# Nanobody substitutions against a putative uroporphyrin-III C-methyltransferase

Target, a putative uroporphyrin-III C-methyltransferase from Pseudomonadota: MAPIALQRVYDVRAPFSPHTFLTDRLWPRGIAKARLEGVSWLKEVAPSTALRQAFHHAQLDWPAFVARYRDELAVNPRAWLPLVLLLRQGESLTLLYGSRDSQCNQAVALRDWLLEQLSAGE

Starting nanobody, numbered sequentially: EVQLVESGGGVVQPGGSLRLSCAASGFTISSYLMAWYRQAAGIERELIASIFNNGITAYVDSVKGRFTISRDNSENTMYLQMNSLRAEDTGLYYCARHDDDDPSKDYWGQGTLVTVSS

The predicted pose of the binder on its target:
């Protein structure tokens, strides 16, 4: 079983597993709160507003965004360490994202970071 | 104003149990990722247990199976049940509410001391 699944928030509906997390800083436009009942909105793990805006406005390419996002994660373990602990307990996670780009969004970078941290903590 | 007040610490023998409380005011605990940290002498605070806003829980390996984090939303209070205590569990225990953006703006209690000694 893959330990971390990525799903676009607009492509899914309740019910959700209890290990489903919305990783956007802003609530997805057009999604009612009731539609994501059971999902944890984990805003503290999202890229900073400045970083998200720089990427959205094409001031950073994907590799540069990833590098800066990883720097933000490295100094803020309180935001993501609980997710690593769930993975250590044998749980699978689902990370929801709003972006139309399924390959170059923050949830992809976060998944890669979490798997790296899980391996390092073994 | 946001406040977190820990209580329930004390002196206990190895193998004993304690239950810590974190009474919250100024916010609803079920709306936030809440956590217990501990700080042993000469060491930085370490995360030991978390409870997500939907009620799921996560633990570090050193306490898993011995400690249980929980909350009572009607009392706006988070708990840490500590069983099978060991000397290395000695330290100050803090509850925390993490800020959405800035860890320097996290809210912490004053801490409650747990001493495990024979």
């Amino acid at each position: 079983m893959a330990p971390i699944a990525l799903q676009r928030v607009y492509d899914v509906r309740a019910p959700f597993s209890p290990h489903t997390f919305l990783t956007d800083r802003l609530w997805p436009r057009g999604i009612a709160k009731a539609r994501l009942e059971g999902v944890s909105w984990l805003k503290e793990v999202a890229p900073s507003t400045a970083l998200r805006q720089a990427f959205h406005h094409a001031q950073l390419d994907w590799p540069a965004f990833v590098a800066r996002y990883r720097d933000e994660l490295a100094v803020n373990p309180r935001a993501w360490l609980p997710l690593v602990l769930l993975l250590r307990q044998g749980e699978s996670l689902t990370l929801l994202y709003g972006s139309r780009d399924s390959q170059c969004n923050q949830a992809v970078a976060l998944r890669d970071w979490l798997l790296e941290q899980l391996s390092a903590g073994e | 104003e946001v406040q977190l007040v820990e209580s329930g610490g004390g002196v206990v023998q190895p193998g004993g149990s304690l239950r810590l409380s974190c009474a919250a005011s100024g916010f609803t605990i079920s709306s936030y990722l809440m956590a217990w940290y501990r700080q042993a002498a000469g060491i930085e605070r370490e995360l030991i247990a978390s409870i997500f806003n939907n009620g799921i829980t996560a633990y570090v390996d050193s306490v898993k199976g011995r400690f249980t984090i929980s909350r009572d939303n009607s009392e706006n209070t988070m708990y840490l049940q500590m069983n099978s205590l060991r000397a290395e569990d000695t330290g100050l225990y803090y509850c925390a509410r993490h800020d959405d953006d800035d860890p320097s703006k996290d809210y912490w209690g004053q801490g409650t001391l747990v001493t495990v000694s024979s």

All structures and binding changes described here are computed predictions, not measurements.

## P to D at position 103

In simulations of the complex, the variant with P to D at position 103 is predicted to bind less favorably than its parent, the starting nanobody. This CDR3 proline rests against target N76 and R78, whereas aspartate finds no stable partner, and binder D101 loses its salt bridge to target R25. Proline may help shape the loop, and it stays.

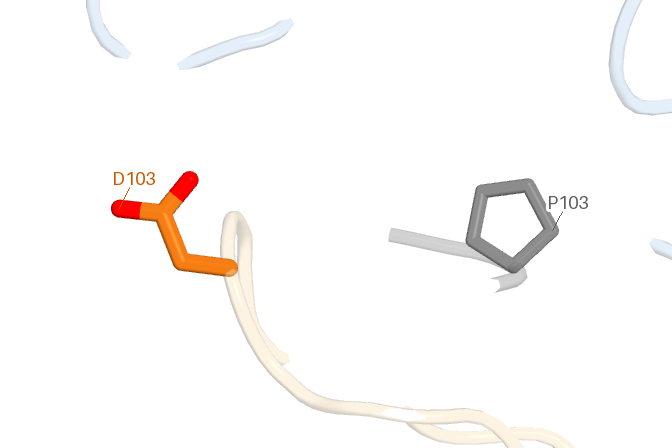
P to D at position 103, with the old binder overlaid on the new pose, old side chain gray and new orange; target residues, blue in other close-ups, are too distant to appear. Each close-up shows one of several predicted models, with close polar atoms joined by dashes; the text counts only contacts that most of the models share.

## N to P at position 54, T to Q at position 57

Following these CDR2 substitutions, the modelled complex shows greatly impaired binding. Binder N54 hydrogen-bonds to the backbone of target P18 and G38. Proline touches target G38 and S40 but cannot donate such bonds. Position 57 only grazes the target either way, making proline the likelier cause. Neither is kept.

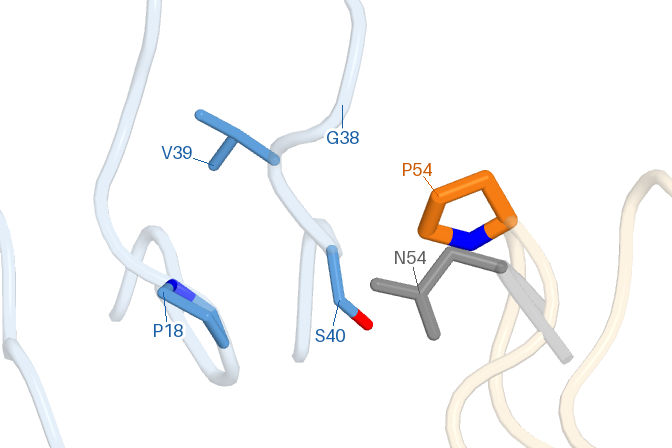
N to P at position 54, with target P18, G38, V39 and S40.

## L to W at position 33, D to Y at position 100

This pair is predicted to impair binding severely. In the parent, L33 in CDR1 brushes the target around L42 and P82, while D100 in CDR3 forms a salt bridge with target K43. The variant cannot be placed reliably, so its contacts offer no explanation. Both are dropped.

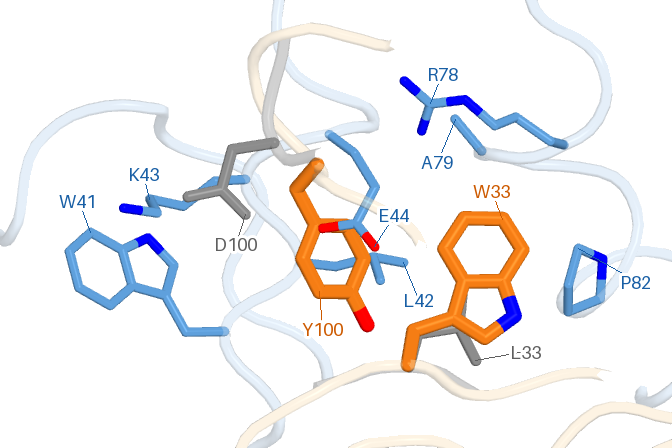
Binder substitutions W33 and Y100, overlaid on the parent's pose near target L42, K43, E44 and P82.

## L to Q at position 33, F to L at position 52

With these substitutions in place, predicted binding is weaker than for the parent. Binder F52 in CDR2 covers a hydrophobic patch of target F21, L42, P82, L83 and L86, of which leucine reaches only F21. Binder Q33 picks up target L42, apparently too little to compensate. The parent stands.

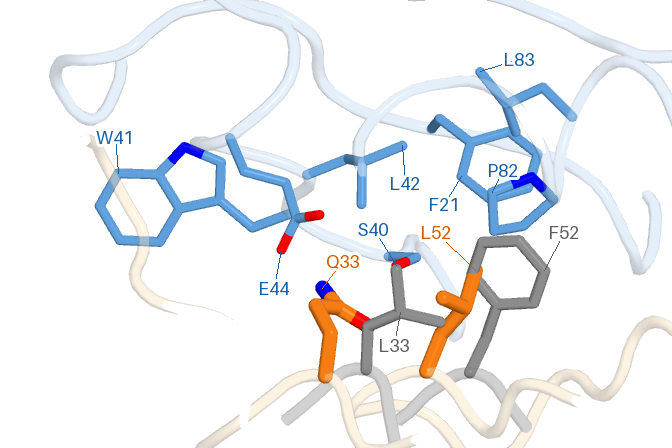
Binder substitutions Q33 and L52, with target F21, L42, P82 and L83.

## F to Y at position 52, P to Q at position 103

Computed binding after these substitutions is far worse than that of the parent, and no dependable pose emerges. Tyrosine would bring a hydroxyl to the hydrophobic patch, while glutamine removes the proline lying against target N76 and R78. Either could be responsible, and neither is retained.

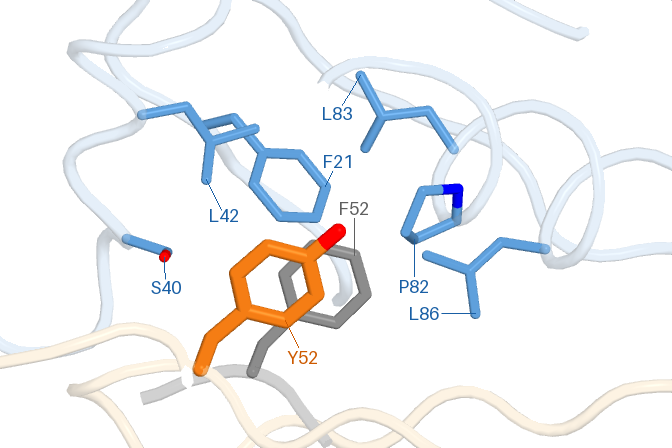
F to Y at position 52, with target F21, L42, P82 and L86.

## D to S at position 100, D to E at position 101

This CDR3 variant gives a predicted affinity gain. Serine gives up the salt bridge to target K43 but removes a negative charge beside target E44, touches both residues, and hydrogen-bonds through its backbone to target R25. The longer glutamate keeps the salt bridge to R25 and adds hydrogen bonds to target T49. Reduced repulsion and extra reach may both contribute, and the pair enters the parent.

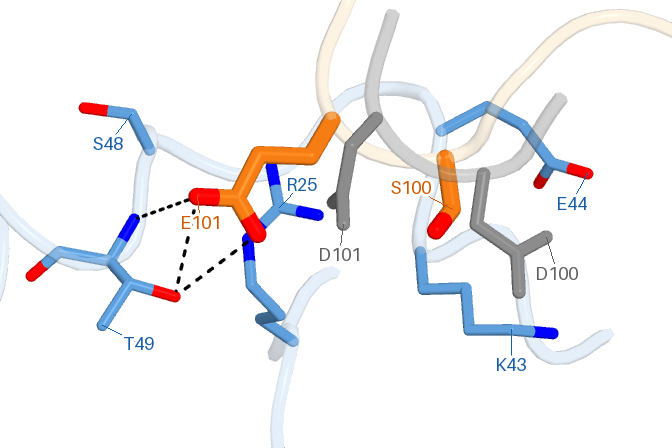
Binder substitutions S100 and E101, with target R25, K43, E44 and T49.

## S to N at position 50, F to M at position 52

In simulations, this CDR2 variant is predicted to bind far less favorably than the new parent. Binder S50 sits against target P82, beside F52 on the hydrophobic patch. The variant has no trustworthy placement, so blaming the lost aromatic ring is only an inference. Both are discarded.

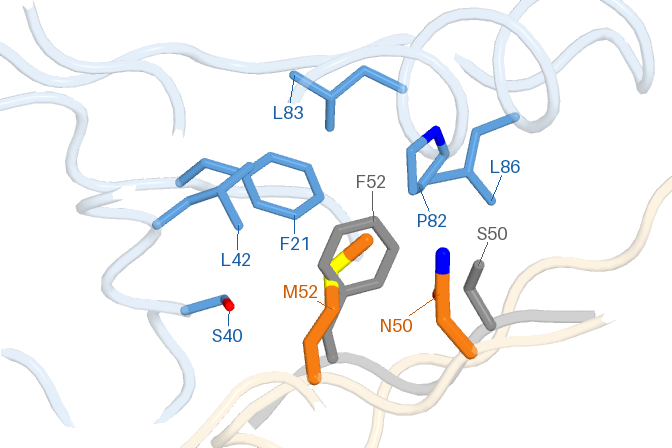
Binder substitutions N50 and M52, with target F21, L42, P82 and L86.

## E to W at position 101

Following E to W at position 101, the modelled complex shows impaired binding. Tryptophan still lies against target R25 but forms neither the salt bridge nor the hydrogen bonds to target T49. Binder Y37 and W108 also lose contact with target R78. The site seems to suit an acid better, and glutamate stays.

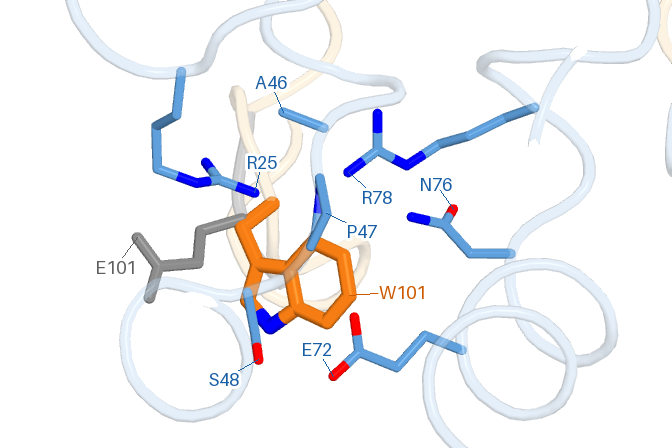
E to W at position 101, with target R25, S48 and R78.

## S to E at position 31, S to Y at position 100

These substitutions are expected to impair binding. Binder S31 in CDR1 skims target K43, yet glutamate makes no lasting contact despite its complementary charge. Tyrosine keeps touching target E44 but loses K43 and the backbone hydrogen bond to R25, plausibly the greater cost. Neither is kept.

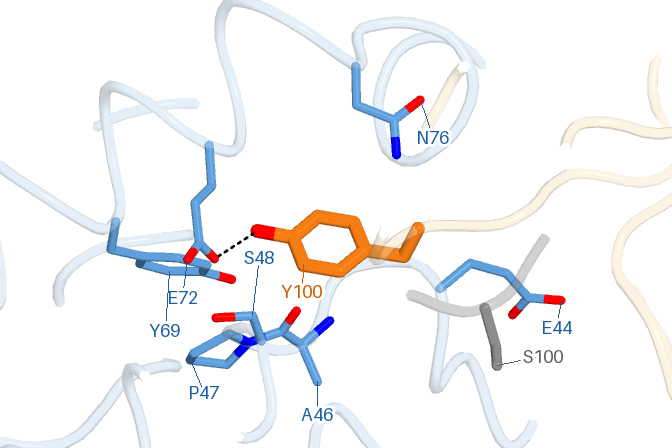
S to Y at position 100, with target E44, P47, S48 and Y69.

## H to P at position 98, S to G at position 104

With these CDR3 substitutions in place, predicted binding is stronger than for the parent. Histidine contacts target R78, while proline also reaches target E44 and A79. Glycine brushes target V75 and N76, where serine has no stable contact. Stiffening one point and loosening another may seat the loop better. Both are carried forward.

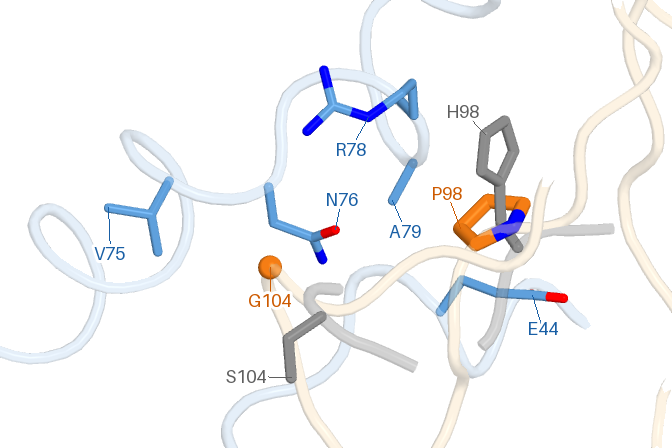
Binder substitutions P98 and G104, with target E44, N76, R78 and A79.

## S to W at position 50, T to D at position 57

Computed binding after these substitutions is on par with that of the parent. Tryptophan extends serine's contact with target P82 to L81 and L85, and hydrogen-bonds to the backbone of target R78. Position 57 remains peripheral. CDR1 meanwhile loses contacts with target L42 and K43, possibly cancelling the gain. The parent is unchanged.

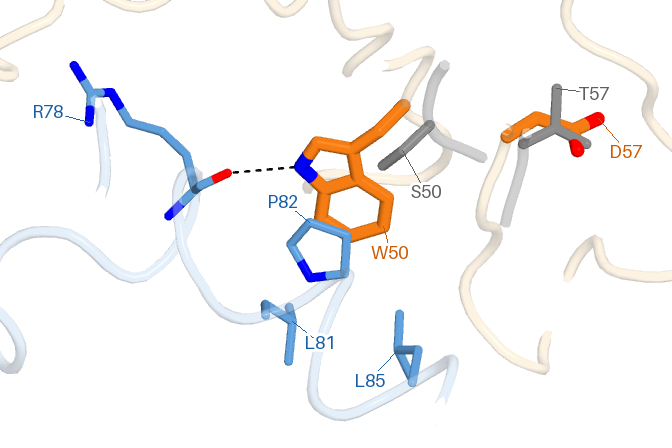
Binder substitutions W50 and D57, with target R78, L81, P82 and L85.

## D to A at position 106

D to A at position 106 gives a predicted affinity gain. The CDR3 aspartate's salt bridge to target R78 disappears, but alanine still rests against that arginine. The backbone of binder G104 now hydrogen-bonds to it, and binder P103 reaches target S48. A better loop fit may outweigh the charge pair. Alanine joins the parent.

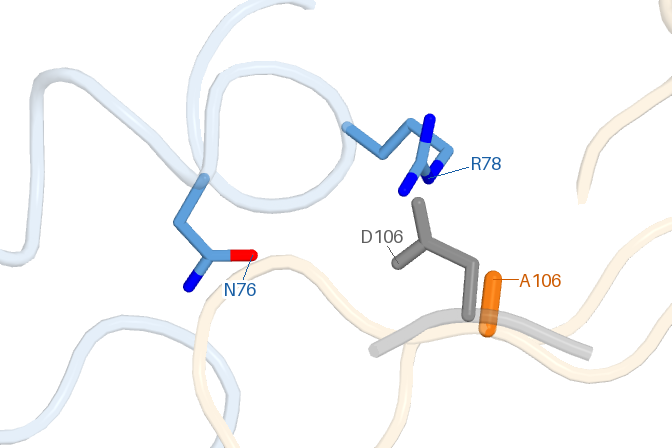
D to A at position 106, with target N76 and R78.

## Y to E at position 32, S to W at position 100

In simulations, this variant is predicted to bind less favorably than the parent. Binder Y32 in CDR1 only skims target K43 and E44, and glutamate puts a like charge beside E44. Tryptophan preserves serine's contacts and adds target E44, so repulsion is a plausible cause, though hydrogen bonds to target W41, K43 and Q89 also vanish elsewhere. Both are dropped.

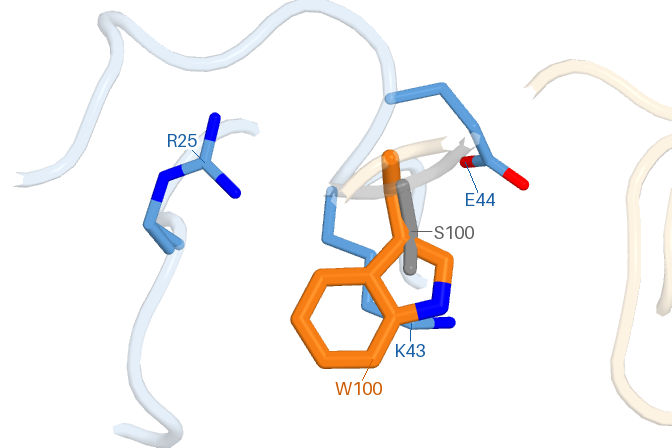
S to W at position 100, with target R25, K43 and E44.

## E to D at position 101

E to D at position 101 is predicted to make little difference to binding. The shorter acid loses the salt bridge and hardly reaches target R25, suggesting that this bridge is dispensable in the current parent. Glutamate is retained.

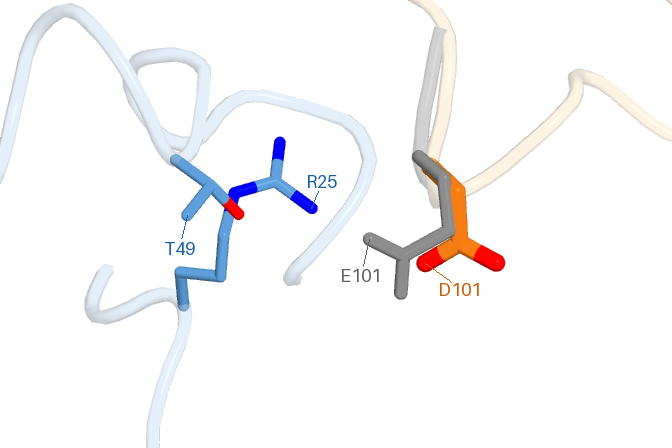
E to D at position 101, with target R25 and T49.

## L to I at position 33, I to Y at position 56

With these substitutions in place, predicted binding is far weaker than for the parent. Isoleucine keeps target L42 and P82 but loses A79 and the backbone hydrogen bond to E44. Tyrosine in CDR2 meets target P18 and H19 as before, while binder F52 loses target L42. Branching near the backbone at position 33 may disturb the fit, although the pair is not separated. Neither is kept.

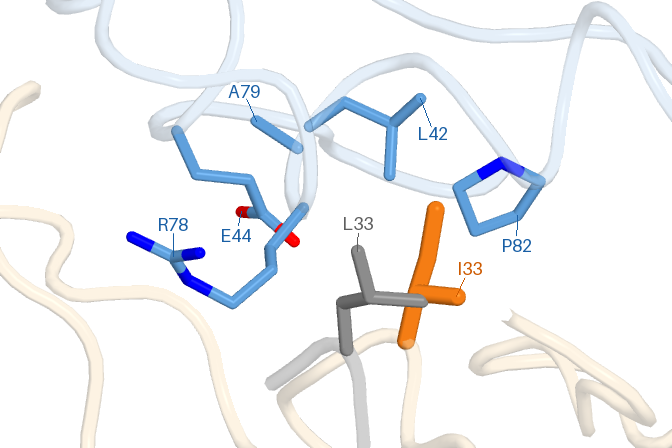
L to I at position 33, with target L42, E44, A79 and P82.

## N to H at position 54, G to E at position 104

Computed binding after these substitutions is worse than that of the parent. Histidine keeps the hydrogen bond to target G38 and adds others to V39 and S40. Glutamate touches target V75 and keeps the backbone bond to R78 but loses that to N76, and binder P103 leaves target S48. The loop may need glycine's flexibility. Both are discarded.

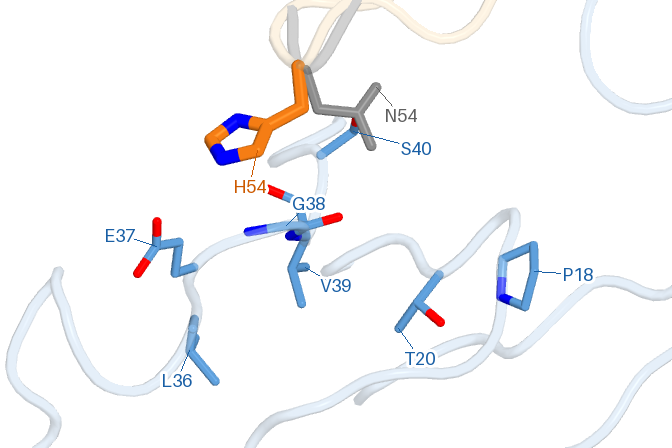
N to H at position 54, with target G38, V39 and S40.

## What the target wants from a binder

The best design carries P98, S100, E101, G104 and A106, all in CDR3, and is predicted to bind far better than the starting nanobody.

Its sequence: EVQLVESGGGVVQPGGSLRLSCAASGFTISSYLMAWYRQAAGIERELIASIFNNGITAYVDSVKGRFTISRDNSENTMYLQMNSLRAEDTGLYYCARPDSEDPGKAYWGQGTLVTVSS

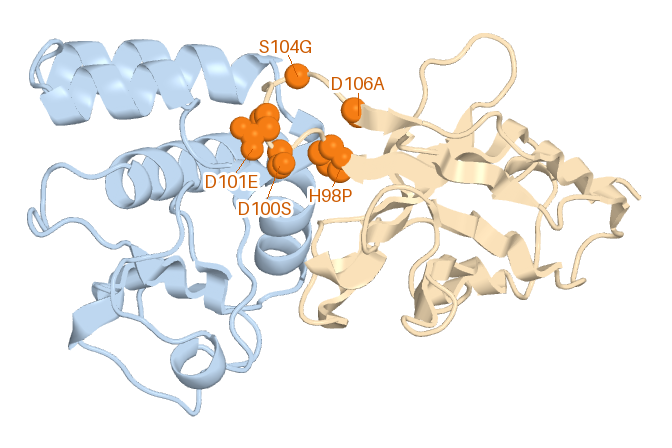
The whole final complex, target pale blue and binder pale orange, with side chains that differ from the start as orange spheres.

The predictions favor a hydrophobic center, with binder F52 on target F21, L42, P82, L83 and L86, flanked by binder L33, L47, A58 and V60. At its edge, the polar binder residues N53 and N54 hydrogen-bond to target G38, S40 and W41. Every variant replacing binder L33, F52 or N54 is predicted to fare worse, though always alongside another substitution.

In CDR3, the predictions favor compact residues that shape the loop: prolines at 98 and 103, serine at 100, glycine at 104 and alanine at 106. Binder P98, G104 and A106 join framework Y37 and W108 around target R78. Either acid serves at position 101, near target R25.

They argue against negative charge beside target E44 and large aromatics at binder positions 100 and 101, though among these only tryptophan at 101 is tested alone. Extra contacts do not ensure better predicted binding, and a salt bridge can be worth giving up.